Side-chain replacements in a nanobody directed at a DNA-binding protein

The target was a DNA-binding protein, or possibly one domain of it: MTDVKAIAKEVVKELKRGQSIVVTASDIALMCAYAPDSKPVRDMLADPTFPPCVSLVEGGTRRYLRKDVERWIERKFQDESRLALQTFRA

The starting binder was a nanobody of 117 residues: QVQLQESGGGLVQPGGSLRLSCAASGSVSSFNAMGWYRQAPGKQREPVAISTSSGNTFYAEPVKGRFTISRDNAQNKVYLQMNSLKPEDTAVYYCWLLDVSYRRQSWGQGTQVTVSS

Predicted complex (target, then binder):
């Protein structure tokens, strides 16, 4: 017997995961389709222009605002395209 | 510091195909552009194709529809599939990398591609 309620609960769980207001390093890796604790994620988090943490608990998991991270990622990729095109026109 | 090593060049008949590869090593930033330039004897070096780490691609007009750039971000490699090759494609092909964060360019030593009957 197929449990429609269990399937629906799992779908709702996945939708809520995508709407989180704050994100951890692991969430950021998933947002970018990177492996957790991979070099691209470490390079991102170490960038001095990356958004500041919003964690209020010392020693707790570092958290960031999802929208800040999304905006930073978008600007970073726009810079890649802009600089690449500048090389073509030079 | 970044080192680039090309491979895959050679001699091919008109209409043939070649696949160039380039591996980047050293302190390679995850946010970069990689690609290919070429220079024929007695001519200016010209861009061929560029791929960004985010997946955007750019092609010079003479190669659109014939050449395909692709990349493997995990291994910092870029590839150029060259189809329907013409004698005009004969050149030394140079791998190129742009580090976006530091705006720093790196160049390979080049690989010869010769398209001749």
């Amino acid at each position: 017997m197929t449990d429609v309620k269990a399937i629906a609960k799992e779908v709702v769980k996945e939708l809520k995961r995508g709407q989180s207001i704050v994100v951890t390093a692991s969430d950021i890796a998933l947002m970018c389709a990177y492996a957790p604790d991979s070099k691209p994620v470490r390079d991102m988090l170490a960038d001095p222009t990356f958004p500041p943490c919003v964690s209020l608990v010392e020693g707790g998991t570092r958290r960031y605002l999802r929208k800040d991270v999304e905006r930073w990622i978008e600007r970073k990729f726009q810079d890649e395209s802009r600089l690449a095109l500048q090389t073509f026109r030079a | 510091q970044v080192q680039l090593q090309e491979s895959g060049g050679g001699l091919v008949q008109p209409g043939g195909s070649l696949r160039l590869s380039c591996a980047a090593s050293g302190s390679v930033s995850s946010f970069n552009a990689m690609g290919w330039y070429r220079q024929a004897p007695g001519k200016q070096r010209e861009p061929v194709a560029i791929s960004t780490s985010s997946g955007n691609t750019f092609y010079a007009e003479p190669v659109k529809g014939r050449f395909t750039i692709s990349r493997d971000n995990a291994q910092n490699k870029v590839y150029l599939q060259m189809n329907s090759l013409k004698p005009e494609d004969t050149a030394v092909y140079y791998c190129w990398l742009l580090d976006v964060s530091y705006r720093r360019q790196s160049w390979g030593q080049g690989t010869q591609v010769t398209v001749s009957s």

The site was mostly helical. One stretch of the target presented Lys39, Pro40, Asp43 and Met44, near a loop containing Tyr34, and another ran from Trp72 to Arg89, mixing hydrophobic and charged side chains. The nanobody approached with its three binding loops, CDR1 to CDR3, and part of its framework. Residues are numbered sequentially along each chain, without an antibody numbering scheme.

All structures and changes in binding were computational predictions, and none was checked by measurement. Each design was made from, and compared with, the best so far, called the incumbent.

The first design changed isoleucine 50 to tyrosine in CDR2 and was predicted to bind better. Isoleucine had rested on the target's Phe88 alone. Tyrosine also reached Ala84 and Leu85 and hydrogen-bonded to the Leu85 backbone, while the binder's Tyr37 and Phe58 gained contacts with Phe88 and Arg89, respectively. A ring tipped with a hydroxyl apparently suited a hydrophobic surface with an accessible backbone. This design became the incumbent.

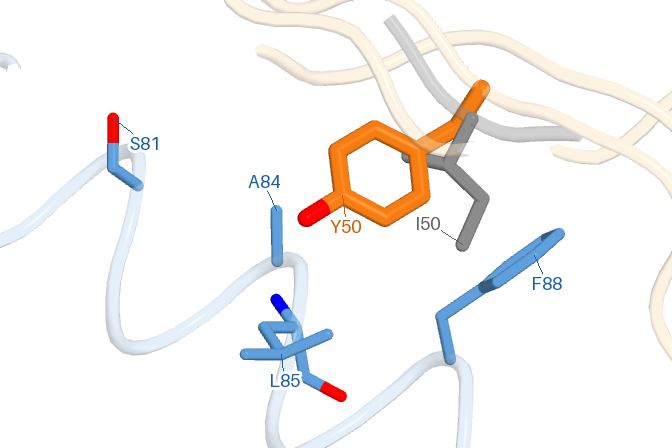
Isoleucine 50 to tyrosine, with the old side chain gray, the new one orange, and the target's Ser81, Ala84, Leu85 and Phe88 blue. Dashes in these pictures mark polar contacts in a single prediction; the description keeps to bonds found in a majority of the models.

The second design combined serine 29 to histidine, phenylalanine 31 to leucine, serine 53 to proline and asparagine 56 to phenylalanine. Together they were expected to reduce affinity sharply, and the complex could not be modelled reliably. The binder's Phe31 had lain against the target's Met44, Trp72, Lys76 and Phe77, and its Ser53 had hydrogen-bonded to Glu80. Leucine offers less surface and proline cannot donate a hydrogen bond, but neither could be singled out. The incumbent stayed.

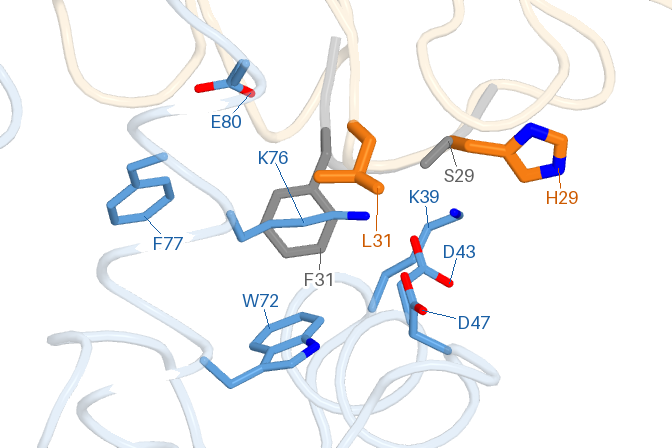
Phenylalanine 31 to leucine and serine 29 to histidine, laid onto the incumbent's pose near the target's Lys39, Asp43, Trp72, Lys76 and Phe77.

Next came alanine 33 to proline, serine 53 to threonine, serine 54 to asparagine and glutamine 105 to glutamate, a set expected to enhance affinity. Proline settled against the target's Glu80 and Ala84, where alanine had only grazed Ala84. Threonine kept a hydroxyl for bonding to Glu80 and added packing on Tyr34 and Phe77. Asparagine stayed on Phe77 but lost serine's bonds to Glu80, and position 105 remained on Thr87.

Elsewhere, the binder's Ser30 exchanged its bonds to the target's Asp43 for bonds to Tyr34 and Pro40, its Val28 lost a bond to Lys39, and its Asn73 met Tyr34. Closer packing may have helped, although no single replacement could take the credit. All four were carried forward.

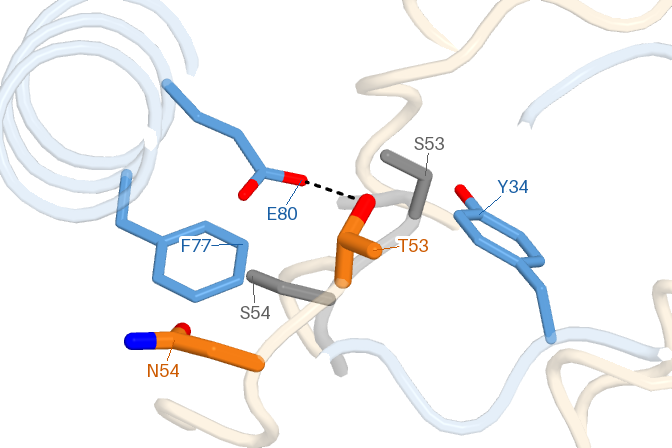
Serine 53 to threonine and serine 54 to asparagine, with the target's Tyr34, Phe77 and Glu80.

Changing threonine 53 to lysine was expected to hurt considerably. Lysine kept the backbone bond to the target's Glu80 and the contact with Tyr34, but lost the side-chain bond and the packing on Phe77. Although a positive charge might seem a natural partner for glutamate, a short hydroxyl-bearing side chain appeared to fit the geometry better. Threonine was retained.

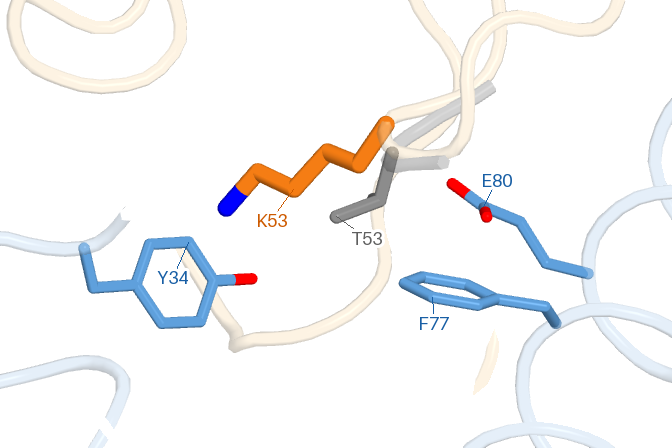
Threonine 53 to lysine beside the target's Tyr34, Phe77 and Glu80.

With tryptophan 96 changed to tyrosine in CDR3, the nanobody was predicted to bind much worse. Tryptophan had covered the target's Thr87 and Phe88, whereas the variant gave no dependable pose. The broad double ring may have supplied packing or loop support that a single ring could not, and it was kept.

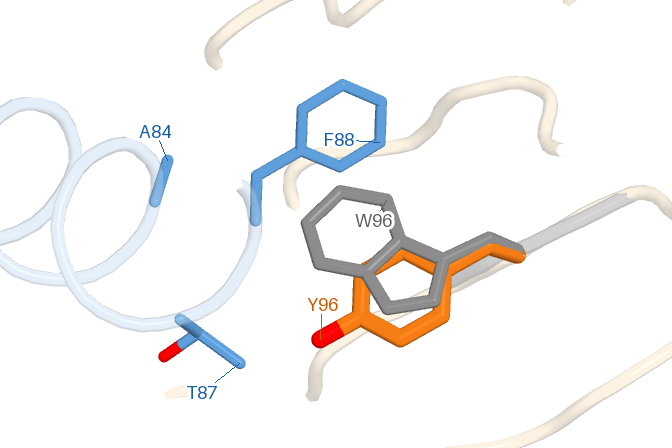
Tryptophan 96 to tyrosine, superimposed on the incumbent's pose by the target's Ala84, Thr87 and Phe88.

The sixth design changed phenylalanine 31 to serine in CDR1, which was expected to reduce affinity greatly. Of the ring's contacts with the target's Trp72, Lys76, Phe77 and Glu80, only Lys76 remained. The binder's Ser30 also lost its hydrogen bonds, and its Thr53 left Tyr34. This suggested that the ring both filled an aromatic patch and steadied its neighbors. The replacement was discarded.

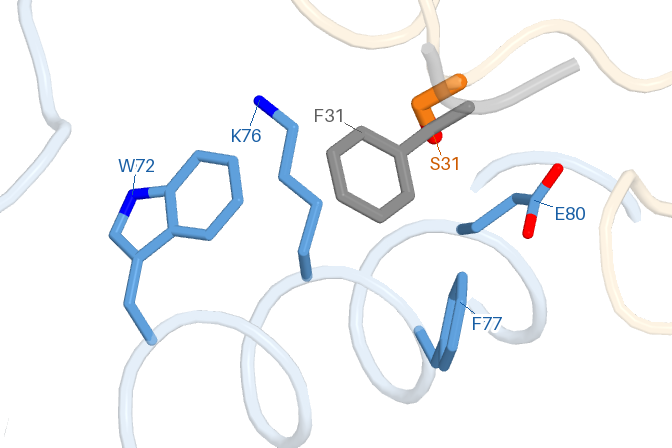
Phenylalanine 31 to serine among the target's Trp72, Lys76, Phe77 and Glu80.

Asparagine 54 to leucine was predicted to make binding worse. Both side chains lay against the target's Phe77, and the binder's Thr52 even gained a contact with Ser81, so the contacts did not explain the result. Asparagine stayed.

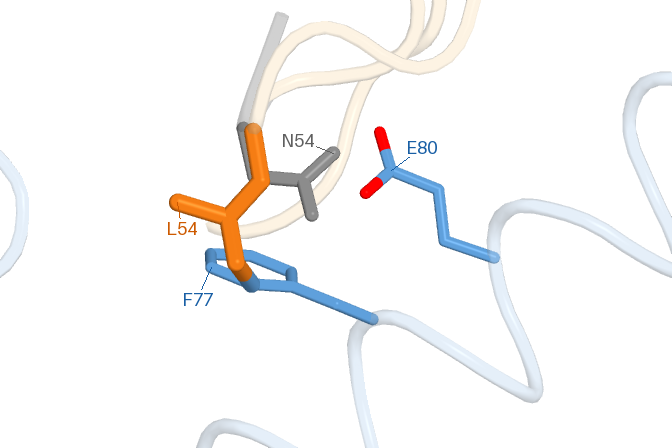
Asparagine 54 to leucine next to the target's Phe77 and Glu80.

The eighth design paired phenylalanine 31 to valine with phenylalanine 58 to histidine and was predicted to bind far worse. Valine still touched the target's Lys76, Phe77 and Glu80 but missed Trp72. Histidine kept Phe88 while giving up Leu85 and Arg89. Reduced hydrophobic coverage at either position, or both, could have been responsible, and neither replacement was kept.

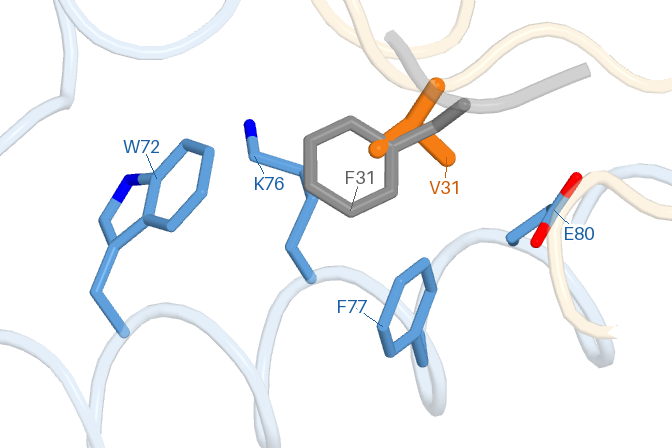
Phenylalanine 31 to valine, with the target's Trp72, Lys76, Phe77 and Glu80.

Valine 28 to isoleucine, phenylalanine 31 to asparagine, asparagine 54 to serine and glutamate 105 to glutamine were then made together, and were expected to hurt badly. Asparagine at position 31 hydrogen-bonded to the backbone of the target's Lys76 but lost Trp72 and Phe77. Contacts at the other three positions hardly changed. Given the earlier result with serine at position 31, the missing ring was the likeliest cause. The incumbent stood.

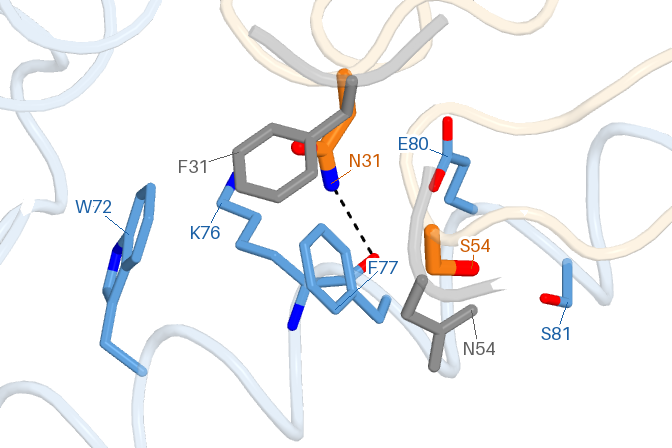
Phenylalanine 31 to asparagine and asparagine 54 to serine, near the target's Trp72, Lys76, Phe77 and Glu80.

The tenth design changed only valine 28 to isoleucine and was expected to enhance affinity. Both side chains merely brushed the target's Lys39, Pro40 and Asp43, leaving the gain unexplained by contacts. This became the incumbent, showing how a favorable replacement can be hidden within an unfavorable set.

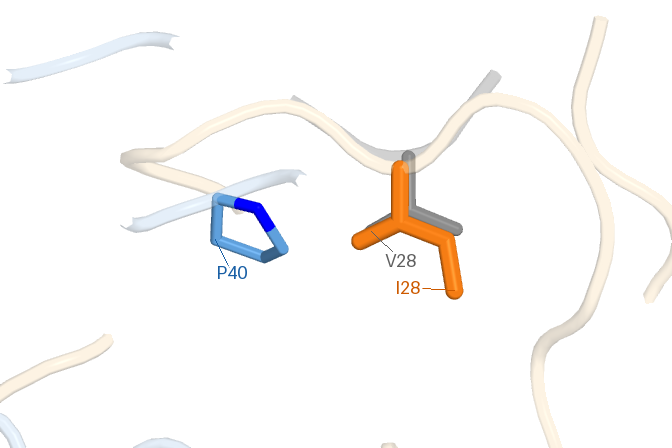
Valine 28 to isoleucine near the target's Pro40.

For serine 30 to tyrosine, the prediction was much worse binding. Serine had made a backbone bond to the target's Tyr34 and a side-chain bond to the Pro40 backbone. Tyrosine traded these for packing on Pro40, Asp43, Met44 and Trp72 and a bond to Asp47. Despite touching more of the target, the ring probably disturbed a close fit that depended on a small residue. Serine was retained.

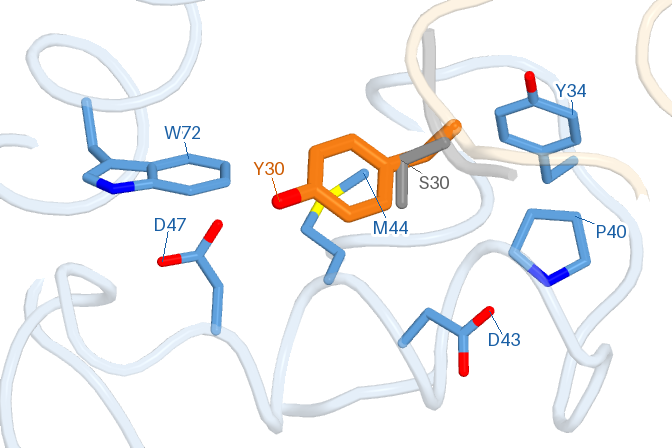
Serine 30 to tyrosine amid the target's Tyr34, Pro40, Asp43, Met44, Asp47 and Trp72.

Serine 27 to tyrosine was expected to reduce affinity. Serine had scarcely reached the target's Lys39, whereas tyrosine leaned on Lys39 and Asp43. The binder's Phe31 lost contact with Met44, however, and its Arg103 came close to the target's like-charged Arg82. These shifts may have outweighed the added packing, and the incumbent was unchanged.

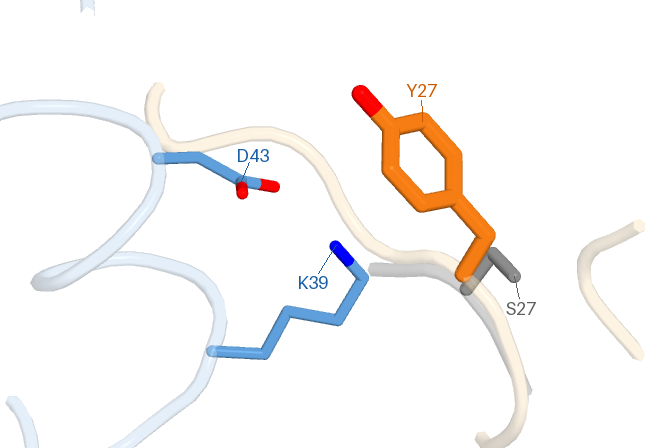
Serine 27 to tyrosine beside the target's Lys39 and Asp43.

The thirteenth design, asparagine 54 to methionine, was predicted to bind worse. Methionine kept the contact with the target's Phe77 and extended to Cys32, so no lost contact accounted for the decline. Together with the leucine result, this suggested that a larger, nonpolar side chain did not suit the position. It was not adopted.

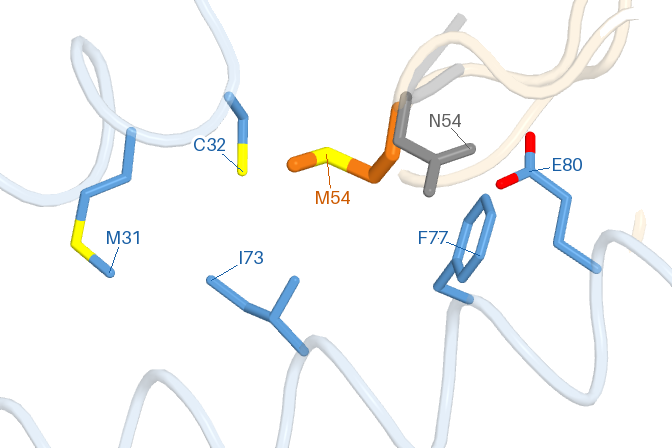
Asparagine 54 to methionine, with the target's Met31, Cys32, Ile73, Phe77 and Glu80.

Changing asparagine 32 to aspartate along with proline 33 to leucine was expected to hurt severely, and no trustworthy pose emerged. The binder's Asn32 had skirted the target's Tyr34 and Glu80, and its Pro33 had sat on Glu80 and Ala84. A negative charge near Glu80 and the loss of proline's compact ring were both plausible causes. Both replacements were dropped.

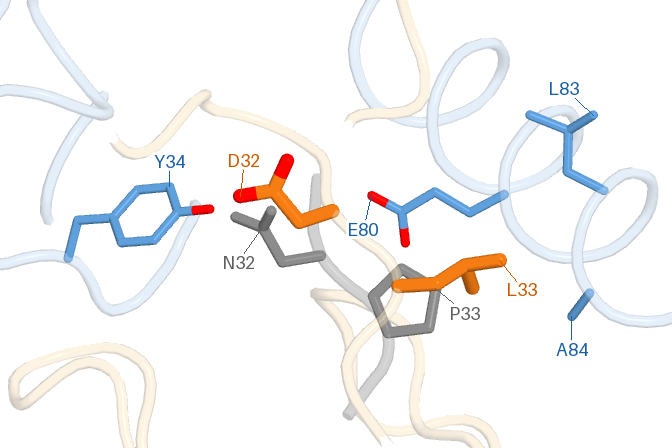
Proline 33 to leucine and asparagine 32 to aspartate, near the target's Tyr34, Glu80, Leu83 and Ala84.

Serine 27 to glutamine was expected to reduce affinity substantially. Like serine, glutamine made only glancing contact with the target's Lys39. The losses lay elsewhere, as the binder's Phe31, Thr53 and Asn73 gave up contacts with Met44, Tyr34 and Cys32, respectively. Since tyrosine had also fared poorly, a larger residue here may have altered how CDR1 sat. Serine stayed.

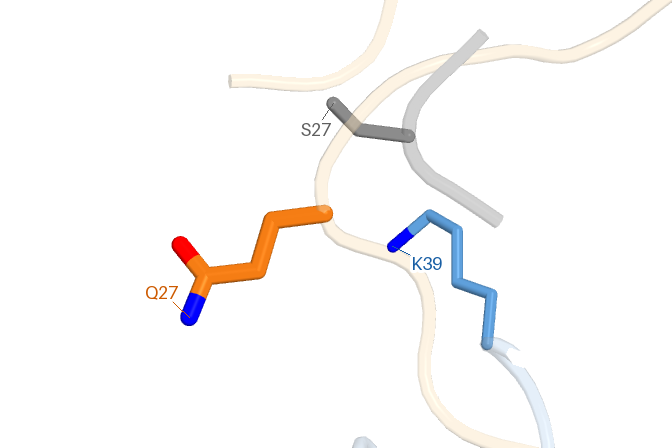
Serine 27 to glutamine by the target's Lys39.

The sixteenth design combined phenylalanine 31 to proline, proline 33 to tyrosine, threonine 52 to aspartate and glutamate 105 to glutamine. It was predicted to bind far worse and could not be placed on the target with confidence. It removed the ring that had met the target's Trp72 and Phe77, added bulk by Ala84, and put an acid where threonine had touched Glu80. Any of these could have contributed, and the incumbent remained.

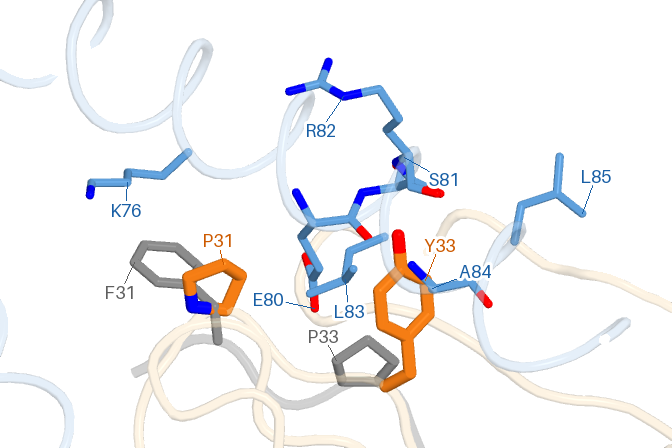
Phenylalanine 31 to proline and proline 33 to tyrosine, overlaid on the incumbent's pose along the target's Lys76, Glu80, Leu83 and Ala84.

Serine 29 to lysine, together with asparagine 54 to serine, was expected to help. Lysine rested against the target's Asp43, which serine had only brushed, while position 54 stayed on Phe77. The binder's Ser30 regained its bonds to Asp43 and its Gly26 backbone bonded to Lys39, although its Phe31 left Met44. A positive side chain beside Asp43 was chemically reasonable, but its effect was not isolated. Both replacements entered the incumbent.

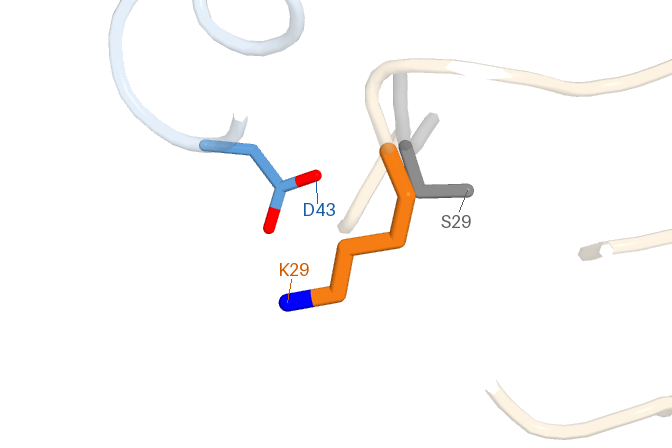
Serine 29 to lysine next to the target's Asp43.

Proline 33 to glycine with valine 100 to isoleucine was predicted to bind much worse, and yielded no credible pose. Proline had packed against the target's Glu80 and Ala84, and valine against Glu80 and Leu83. Glycine may have loosened CDR1, or isoleucine may have crowded the helix. Neither was kept.

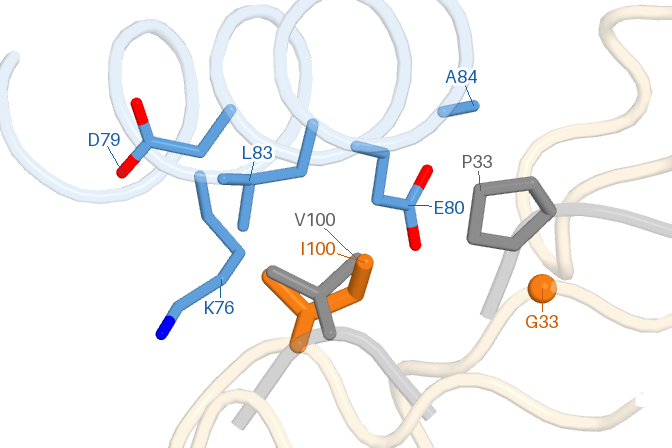
Valine 100 to isoleucine and proline 33 to glycine, with the target's Lys76, Asp79, Glu80, Leu83 and Ala84.

The best design overall was therefore the seventeenth: QVQLQESGGGLVQPGGSLRLSCAASGSIKSFNPMGWYRQAPGKQREPVAYSTTSGNTFYAEPVKGRFTISRDNAQNKVYLQMNSLKPEDTAVYYCWLLDVSYRRESWGQGTQVTVSS

It differed from the start at Ile28, Lys29, Pro33, Tyr50, Thr53 and Glu105, with position 54 back at serine. It was predicted to bind far better than the starting nanobody, and its interface was modelled with confidence.

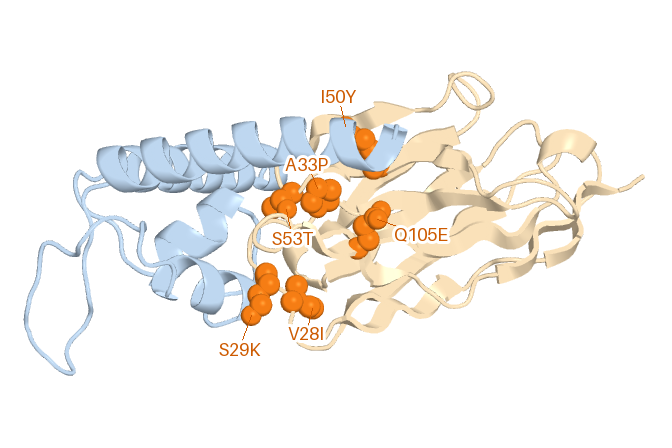
The final complex, with the target pale blue, the binder pale orange, and side chains that differ from the start as orange spheres.

For this target, the predictions favored aromatic side chains at two patches. The binder's Phe31 covered the target's Trp72, Lys76 and Phe77, while its Tyr37, Tyr50, Phe58 and Trp96 gathered around Phe88. Single replacements supported phenylalanine at 31, tyrosine at 50 and tryptophan at 96. Between the patches, the target's Glu80 was best served by a short hydroxyl-bearing residue at binder position 53, with Pro33 packed alongside, although proline was never tested alone. Toward the target's Asp43, the predictions favored a small hydrogen-bonding Ser30, isoleucine at 28 and, less certainly, lysine at 29.

They argued against shrinking the rings at binder positions 31 and 96, enlarging the serines at 27 and 30, placing lysine at 53, or using large nonpolar residues at 54. Added contact alone did not ensure better predicted binding, since side chains that reached more of the target at positions 27, 30 and 54 all fared worse.